Designing a small binder for a Bacillota toxin regulator

A methionine, with its flexible, sulfur-bearing side chain, sits on a strand of our target among tyrosines, isoleucines and polar residues. The target is a toxin regulator from Bacillota, and we approach it with a 93-residue minibinder. All structures and outcomes here are computed predictions, and real binding may differ.

Here is the target: MKQEKSTQEKEYAEYKAKMKPYEEVQLTDAKNKADAEKQRIEKENQVKAEKEAAEKKAAEEKAAEEARQKAAEAAKGYETGITYNQLARTPNDYIGKKVKFKGKVIQVLEGTTETQIRLAVNGDYDSVLYCAVPKSKTENTRILENDRITVMGISMGLLSYKSTMGGTITIPSISVDDWGQN

And here is the starting binder: GKSKESEYIFFLSEFKNIDEAVEELKEAVKEAGLSEEDEKKLFEALDELEEAKDSGDQLARTSKFIMYFGRAVSKNPKLLERFLEVLKKYLKQ

Predicted starting complex, target first:
């Protein structure tokens, strides 16, 4: 019979009962410290993430401003003062030269690598340019007939081709570097 | 047209000996020191131009040539000089 161990079991039970409130406080304190540490780490991670996001945004804004300044400076190089009449009368003198023209789009042919347009300089149907525009410059915004645009590009001499009506058309050609709506 | 013909009118569809003109332009492109990407685009445009001599869509292939070569010659004086020599030599007057 196991009756003589009953006293030791009671003493141990009394010890456990006396210690239980202290054990619960220790577990609660440990949980509170763990929760506080978790919250501190989460806050540090949030602050770090916010700082990194702000630095990324600032870097993007700086890069965008630098790109705008570079584009504006490059655009000044296209204001050479070369006229339509110069391109029409002495075209070989201007092959490879930067030019800038404003006009009305009177024809558009969209290809796989480029958009071909005819541009009436200042709306003058007697002063027409053939322009080749890279597809990269029309991906977000198409050029449409009757648009008023400015083109900046490279003069490439006269181009002759057969019209759909059978006559030969001879007009100055432009390799377009950039364009914008007016 | 409104333009008079000049000695250097750019009639790509009427090249005399276009195969020889394309070869000379390819040599000029190799000597220009362009990036591999730009060189590949110019060779492609020249191959398409040469193939167009007997095909029906010569104007579309001419526009690609104008676009790529215009950008290249604006940045490379030696390529521009060679390009003008080929035009003078191989285009109909």
């Amino acid at each position: 019979m196991k009756q003589e161990k009953s006293t030791q079991e009671k003493e141990y039970a009394e010890y456990k009962a006396k210690m239980k409130p202290y054990e619960e406080v220790q577990l609660t304190d440990a949980k509170n410290k763990a929760d506080a540490e978790k919250q501190r780490i989460e806050k540090e991670n949030q602050v770090k993430a916010e700082k990194e996001a702000a630095e990324k945004k600032a870097a993007e804004e700086k890069a965008a401003e630098e790109a705008r300044q570079k584009a504006a400076e490059a655009a000044k190089g296209y204001e050479t003062g070369i006229t339509y009449n110069q391109l029409a009368r002495t075209p070989n003198d201007y092959i490879g030269k930067k030019v800038k023209f404003k006009g009305k789009v009177i024809q558009v042919l969209e290809g796989t690598t480029e958009t071909q347009i005819r541009l009436a300089v200042n709306g003058d149907y007697d002063s027409v340019l053939y322009c080749a525009v890279p597809k990269s410059k029309t991906e977000n915004t198409r050029i449409l007939e009757n648009d008023r645009i400015t083109v900046m590009g490279i003069s490439m001499g006269l181009l002759s081709y057969k019209s759909t009506m059978g006559g030969t058309i001879t007009i100055p050609s432009i390799s377009v570097d950039d364009w914008g709506q007016n | 047209g409104k333009s008079k013909e000049s000695e250097y009118i750019f009639f790509l569809s009427e090249f005399k000996n276009i195969d020889e003109a394309v070869e000379e332009l390819k040599e000029a492109v190799k000597e220009a020191g362009l990036s591999e990407e730009d060189e590949k685009k110019l060779f492609e445009a020249l191959d398409e131009l040469e193939e167009a001599k007997d095909s029906g869509d010569q104007l579309a292939r001419t526009s690609k040539f104008i676009m790529y070569f215009g950008r290249a010659v604006s940045k490379n004086p030696k390529l521009l000089e060679r390009f003008l020599e080929v035009l003078k030599k191989y285009l109909k007057q």

At the outset, the binder's third helix lays Leu59, Ser63, Ile66, Met67 and Ser74 across the target's strands, with Ile66 on that methionine, Met156. Its fourth helix rests against target Ile95. Each step alters the best design so far, which we call the parent sequence.

We begin with F10L/S74A, and predicted affinity is flat. In a binder loop, Phe10 only grazes the target, whereas Leu10 meets target Met156 and pairs its backbone with that of Leu158. On the third helix, Ala74 touches target Ile154 just as serine does. The new contacts bring no net gain, so the parent stays.

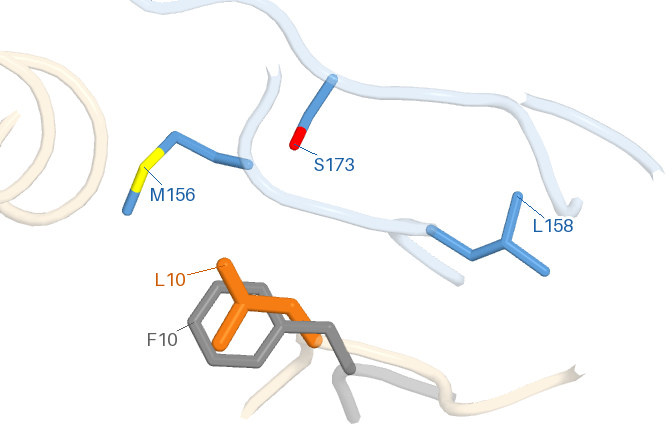
F10L beside target Met156, Leu158 and Ser173, with the old side chain gray, the new one orange and target residues blue. Only one of the repeated predictions is pictured each time, with dashes for its possible hydrogen bonds; some don't hold up in repeat predictions, and the text doesn't count them.

Next is K2M/R71V, predicted to be a worse binder. Binder Met2 brushes target Ala88 and Arg89, where the loop's lysine has no lasting contact. On the third helix, Arg71 lightly touches target Ser175 and Asp177, but valine reaches only Ser175. The binder shifts, and its Phe83 leaves target Ile95 and Met156. Losing a positive charge near Asp177 may contribute. We keep neither replacement.

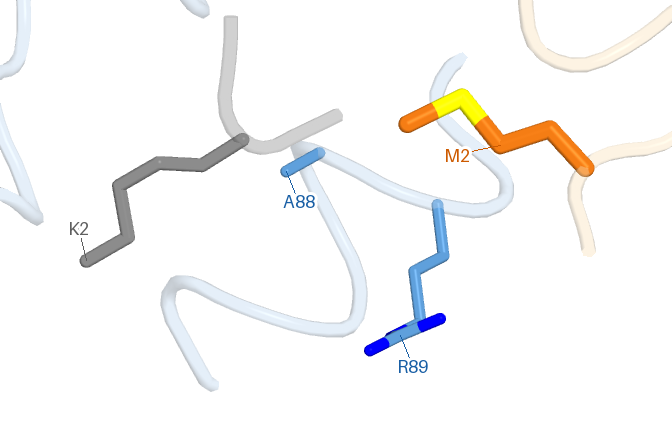
K2M near target Ala88 and Arg89, with the old binder laid onto the new pose.

In the modelled complex, L12F/S74A is an affinity-neutral change. Binder loop position 12 has no stable contact with either side chain, and Ala74 again preserves the contact with target Ile154. The serine hydroxyl seems dispensable in this parent, which we retain.

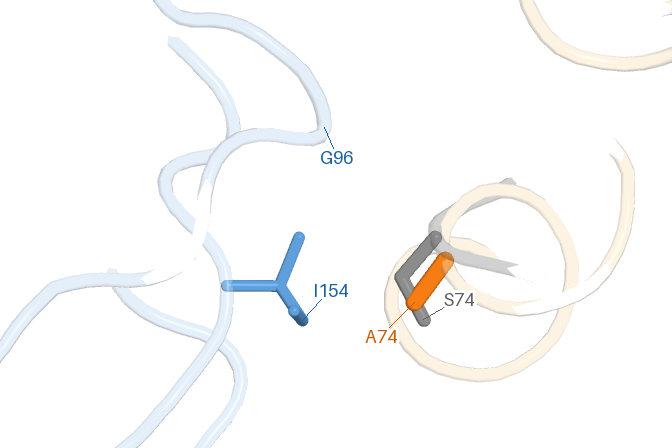
S74A beside target Gly96 and Ile154.

Grafting F11W/I66Q onto the parent sequence greatly loosens its predicted grip. The binder can no longer be placed reliably. In the parent, loop residue Phe11 has no settled contact, while Ile66 lies against target Met156 and Ser175. A polar amide in that partly greasy spot is a plausible cause, though the bulky tryptophan may share the blame. Both are dropped.

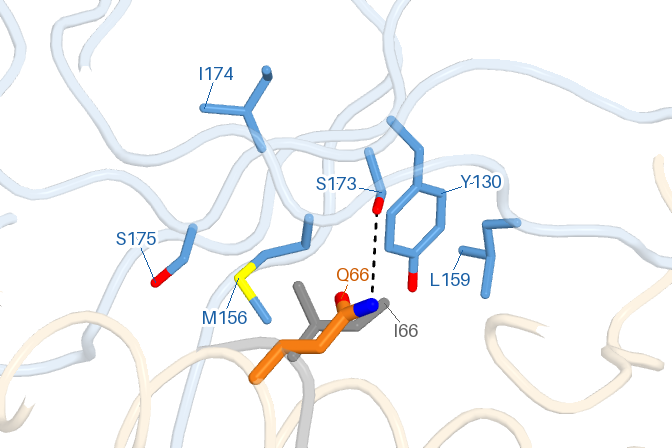
I66Q among target Tyr130, Met156, Leu159, Ser173, Ile174 and Ser175.

With F10K/L84D, predicted affinity is sharply down. No dependable arrangement emerges, so we reason from the parent, which stays. Its Phe10 skims target residues 158 to 160, and its Leu84, on the fourth helix, leans on target Ile95. Both replacements put charges in place of hydrophobic groups, and aspartate probably pays a high price for shedding water beside an isoleucine.

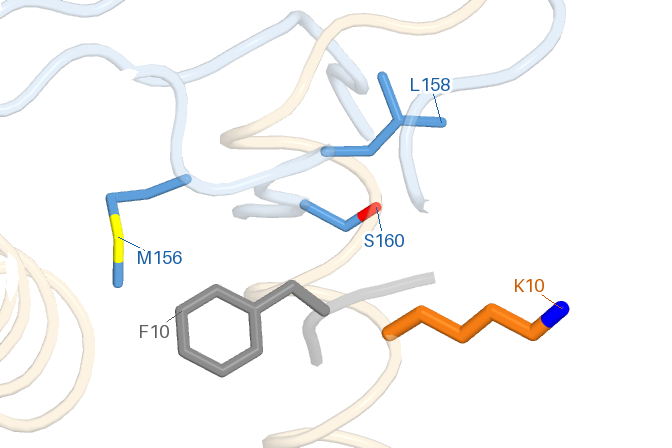
F10K near target Met156, Leu158 and Ser160, with the variant laid onto the earlier pose.

The I66T/F69L step is expected to give a worse binder. On the third helix, Thr66 keeps target Met156 but loses Ser175, while Leu69 engages Met156 more than phenylalanine does. The binder moves, pulling its Phe83 off target Ile95 and Met156. As with glutamine, added polarity at position 66 may be unwelcome. We set the pair aside.

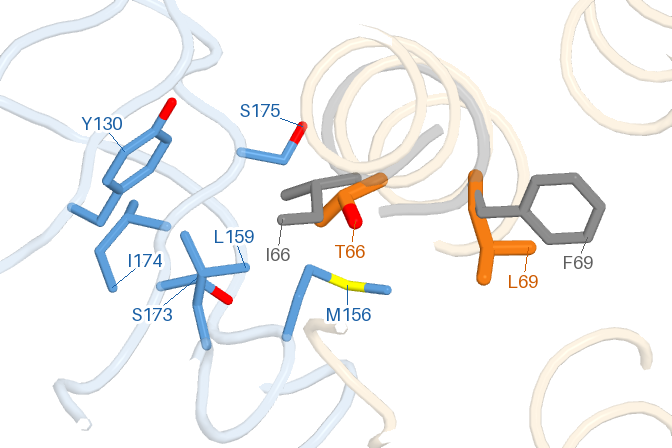
I66T/F69L with target Tyr130, Met156, Leu159, Ser173, Ile174 and Ser175.

M67S/F69Y is computed to be an affinity-reducing change. Binder Met67 stretches across target Glu114 and Pro134; serine gives up both, keeping only the backbone hydrogen bond with Ser175, and the binder shifts. Its Tyr69, like phenylalanine, hardly reaches target Met156. Lost reach at position 67 seems the likelier explanation, and the parent stands.

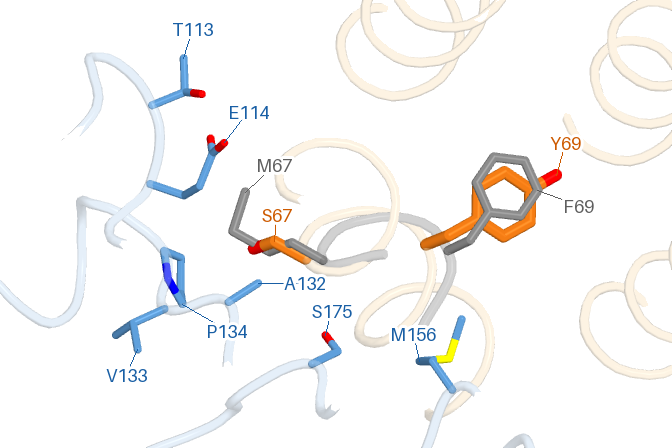
M67S/F69Y with target Thr113, Glu114, Pro134, Met156 and Ser175.

Grafting on V73I/L80A improves the predicted grip. On the third helix, Val73 only skims target Gly96 and Met156, while isoleucine, one carbon larger, settles against both. On the fourth, Ala80 gives up most of leucine's contact with target Ile95. Binder Phe11, Phe69 and Leu84 now meet target Leu159, Met156 and Asn92 respectively, although binder Ser74 leaves Ile154. Perhaps one replacement fills a gap while the other makes room, but we cannot separate them. This becomes the parent sequence.

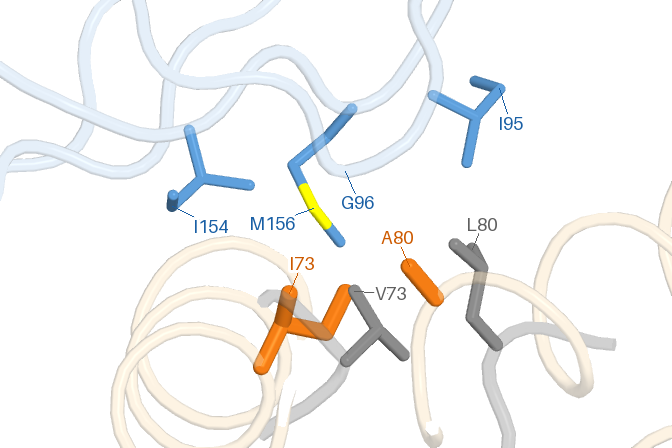
V73I/L80A beside target Ile95, Gly96, Ile154 and Met156.

For F10G/F83Y, predicted affinity is up. In the current parent, binder Phe10 lies on target Tyr161 and Lys162 and pairs its backbone with that of Ser160. Glycine surrenders all this, and binder Phe11 leaves target Leu159, but binder Tyr8 takes over at Tyr161. On the fourth helix, Tyr83 keeps the ring's contacts with target Ile95 and Met156. A more flexible loop might help, as might a hydroxyl at the edge of a greasy patch. Both replacements go forward.

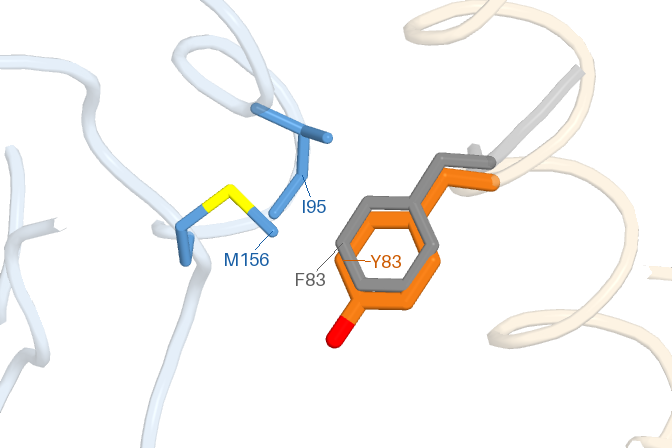
F83Y beside target Ile95 and Met156.

K4L/S13K is probably a neutral change, by the prediction. Neither binder loop position holds the target before or after. Binder Leu84 picks up target Ile95 without evident benefit, so we stay with the parent.

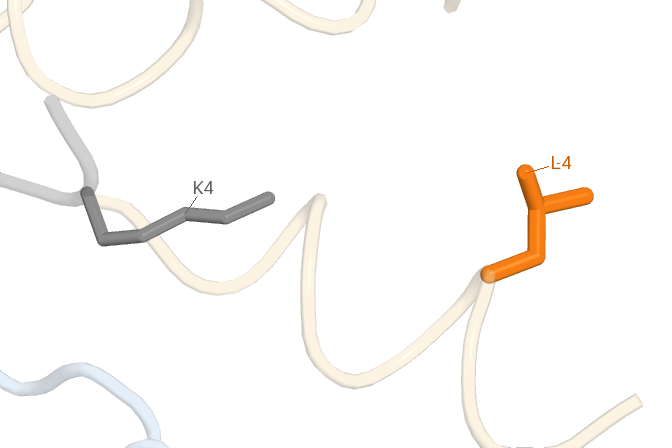
K4L, with the old binder laid onto the new pose and no target residue close enough to draw.

In the modelled complex, E14A/I73R is strongly affinity-reducing. Alanine removes the hydrogen bond from binder loop residue Glu14 to target Ser160. Arg73 lies against target Ile154, abandoning isoleucine's place on Gly96 and Met156, which probably suits a long, charged side chain poorly. The parent's hydrogen bond from Ser74 to target Asp177 also disappears. We discard both replacements.

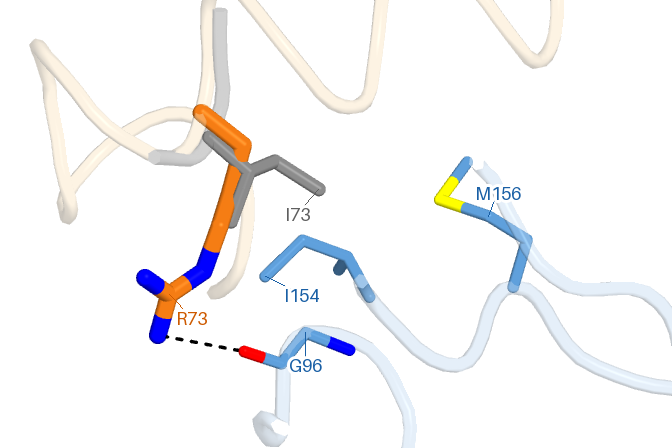
I73R beside target Gly96, Ile154 and Met156.

Adding E5M/G56K to the parent leaves its predicted grip about the same. Both positions lie in binder loops without lasting target contacts, which may explain why the charge changes matter little. Binder Phe11 regains target Leu159, but the parent remains.

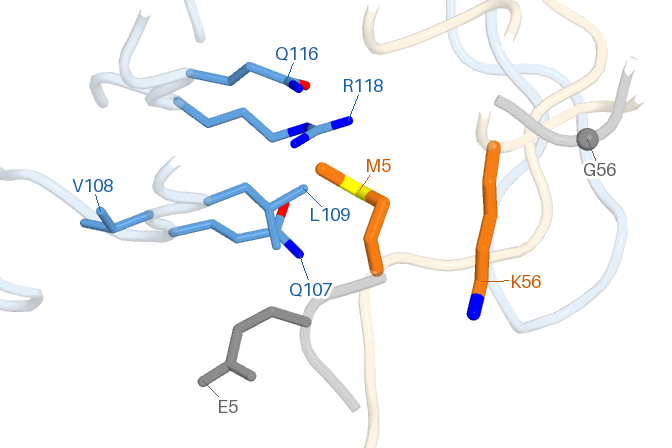
E5M/G56K with target Gln107, Val108, Leu109, Gln116 and Arg118.

With M67S/G70W, predicted affinity falls steeply. The binder finds no reliable placement. Serine again removes the long side chain that reaches target Glu114 and Pro134. Gly70, on the third helix, sits just within touch of target Ile154, Met156 and Ser175, so there may be no room for tryptophan. Neither replacement is kept.

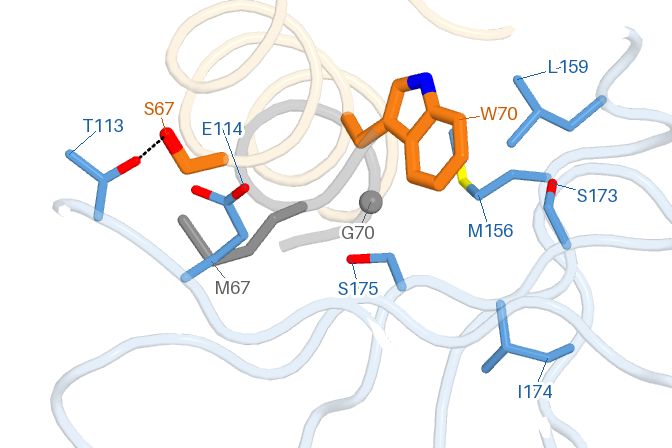
M67S/G70W among target Thr113, Glu114, Met156, Leu159, Ser173, Ile174 and Ser175.

S63K/I73W is expected to be a far worse binder. Its position on the target is too uncertain to read. In the parent, little Ser63 nestles among target Glu114, Gln116 and Tyr130, hydrogen-bonding to the glutamate, while Ile73 fits against Gly96 and Met156. Lysine might seem a natural partner for glutamate, but extra bulk at either position could lift the helix away. The parent stands.

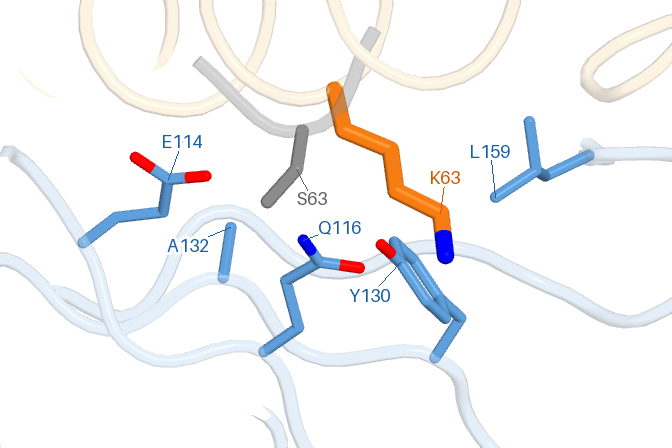
S63K near target Glu114, Gln116, Tyr130, Ala132 and Leu159, with the variant laid onto the earlier pose.

L59Q/Y68M is computed to be affinity-neutral. On the third helix, position 59 trades target Tyr130 for Leu109, and position 68 loses a faint touch on target Thr113. Binder Phe11 and Ser63 gain backbone hydrogen bonds with target Ser160 and Tyr130, while binder Ile73 slips off Gly96. Gains and losses may cancel, and we keep the parent.

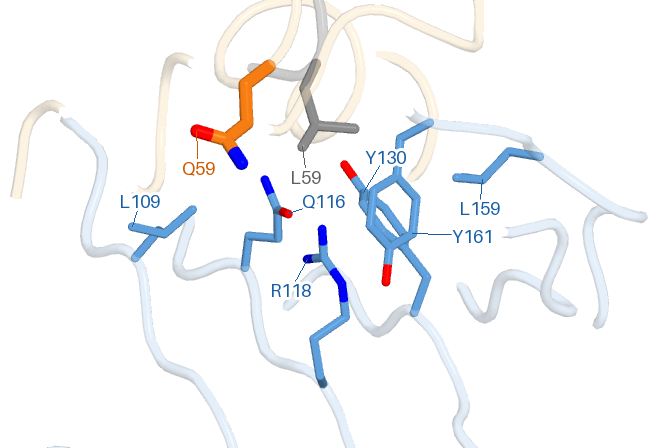
L59Q among target Leu109, Gln116, Arg118, Tyr130, Leu159 and Tyr161.

Grafting I66V/I73L onto the parent greatly weakens its predicted hold. Binder Val66 retains isoleucine's contacts and adds target Ala132; Leu73 keeps target Met156 but loses Gly96. Binder Phe69 also leaves Met156, and Ser74 loses its bond to target Asp177. Exact side-chain shape may matter here, though the contacts hardly explain so large a drop. We drop the pair.

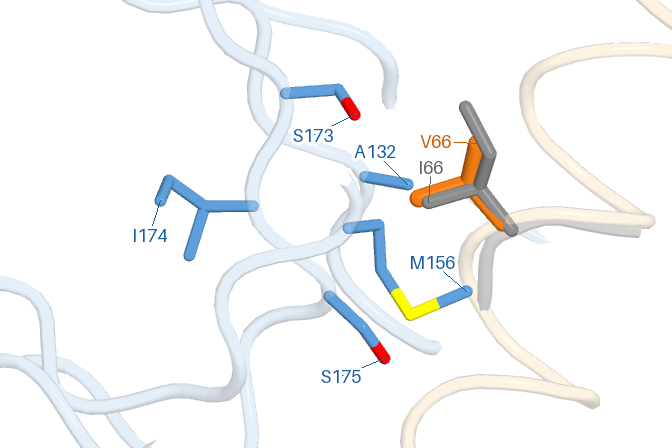
I66V beside target Ala132, Met156, Ser173, Ile174 and Ser175.

For E14S/L87M, predicted affinity is far down. Binder Ser14 seems too short to make glutamate's hydrogen bond to target Ser160, while Met87, on the fourth helix, touches target Ile95 as leucine does. Binder Phe69 and Ser74 again lose target Met156 and Asp177. Both steps that remove Glu14 fare badly, suggesting its bond matters, though neither isolates it. The parent is retained.

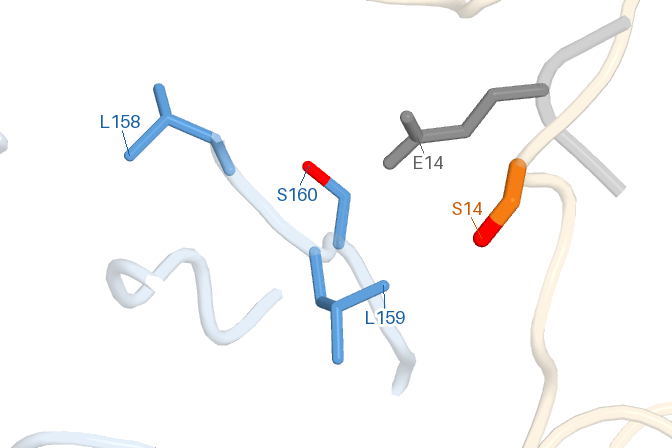
E14S beside target Leu158, Leu159 and Ser160.

E5N/L59R is predicted to make a worse binder. Loop position 5 stays out of contact. Binder Arg59 leaves target Tyr130 for Leu109 and a backbone hydrogen bond with Gln116. Glutamine also leaves Tyr130, without a net penalty, so the cost may lie in arginine's size or charge, or in binder Phe69 and Ser74 losing target Met156 and Asp177. We keep the parent.

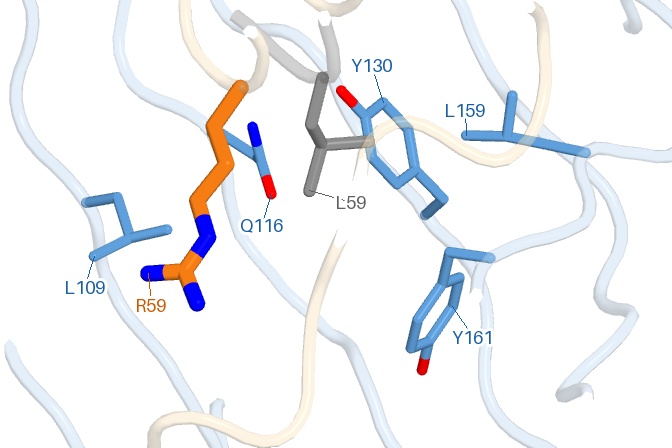
L59R among target Leu109, Gln116, Tyr130, Leu159 and Tyr161.

The best design overall therefore carries F10G/V73I/L80A/F83Y. It is predicted to bind far better than the start, with a confidently modelled interface.

Here is its sequence: GKSKESEYIGFLSEFKNIDEAVEELKEAVKEAGLSEEDEKKLFEALDELEEAKDSGDQLARTSKFIMYFGRAISKNPKLAERYLEVLKKYLKQ

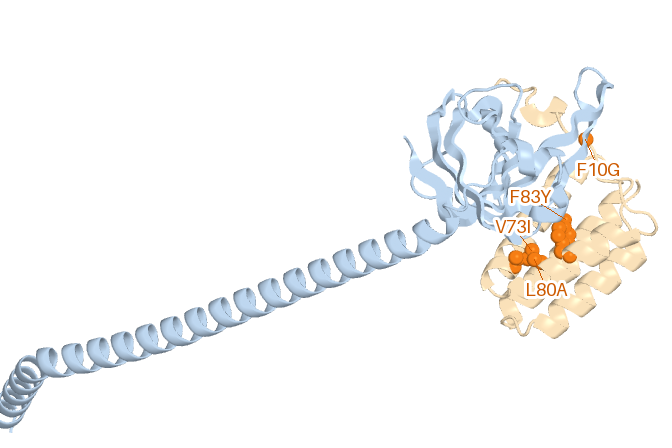
The whole final complex, with the target pale blue, the binder pale orange and side chains that differ from the start as orange spheres.

So what does this target want? The predictions favor close hydrophobic cover for its Met156 and Ile95, supplied by binder Ile66, Phe69, Ile73, Tyr83 and Leu87, with Leu84 against target Asn92. Along the third helix, they favor a small Ser63 bonded to target Glu114, a long Met67 reaching Pro134, and a tiny Gly70. Around that core, binder Glu14 and Ser74 offer hydrogen bonds to target Ser160 and Asp177, and binder Tyr8 offers a ring to Tyr161.

Loop positions away from the target appear tolerant, and binder position 59 accepts leucine or glutamine. The predictions argue against polarity at binder position 66, charge at 73 or 84, bulk at 63, 70 or 73, and shortening 14 or 67. Even conservative replacement of the two isoleucines together fares badly. Because every step changes a pair of residues, each of these preferences remains an inference.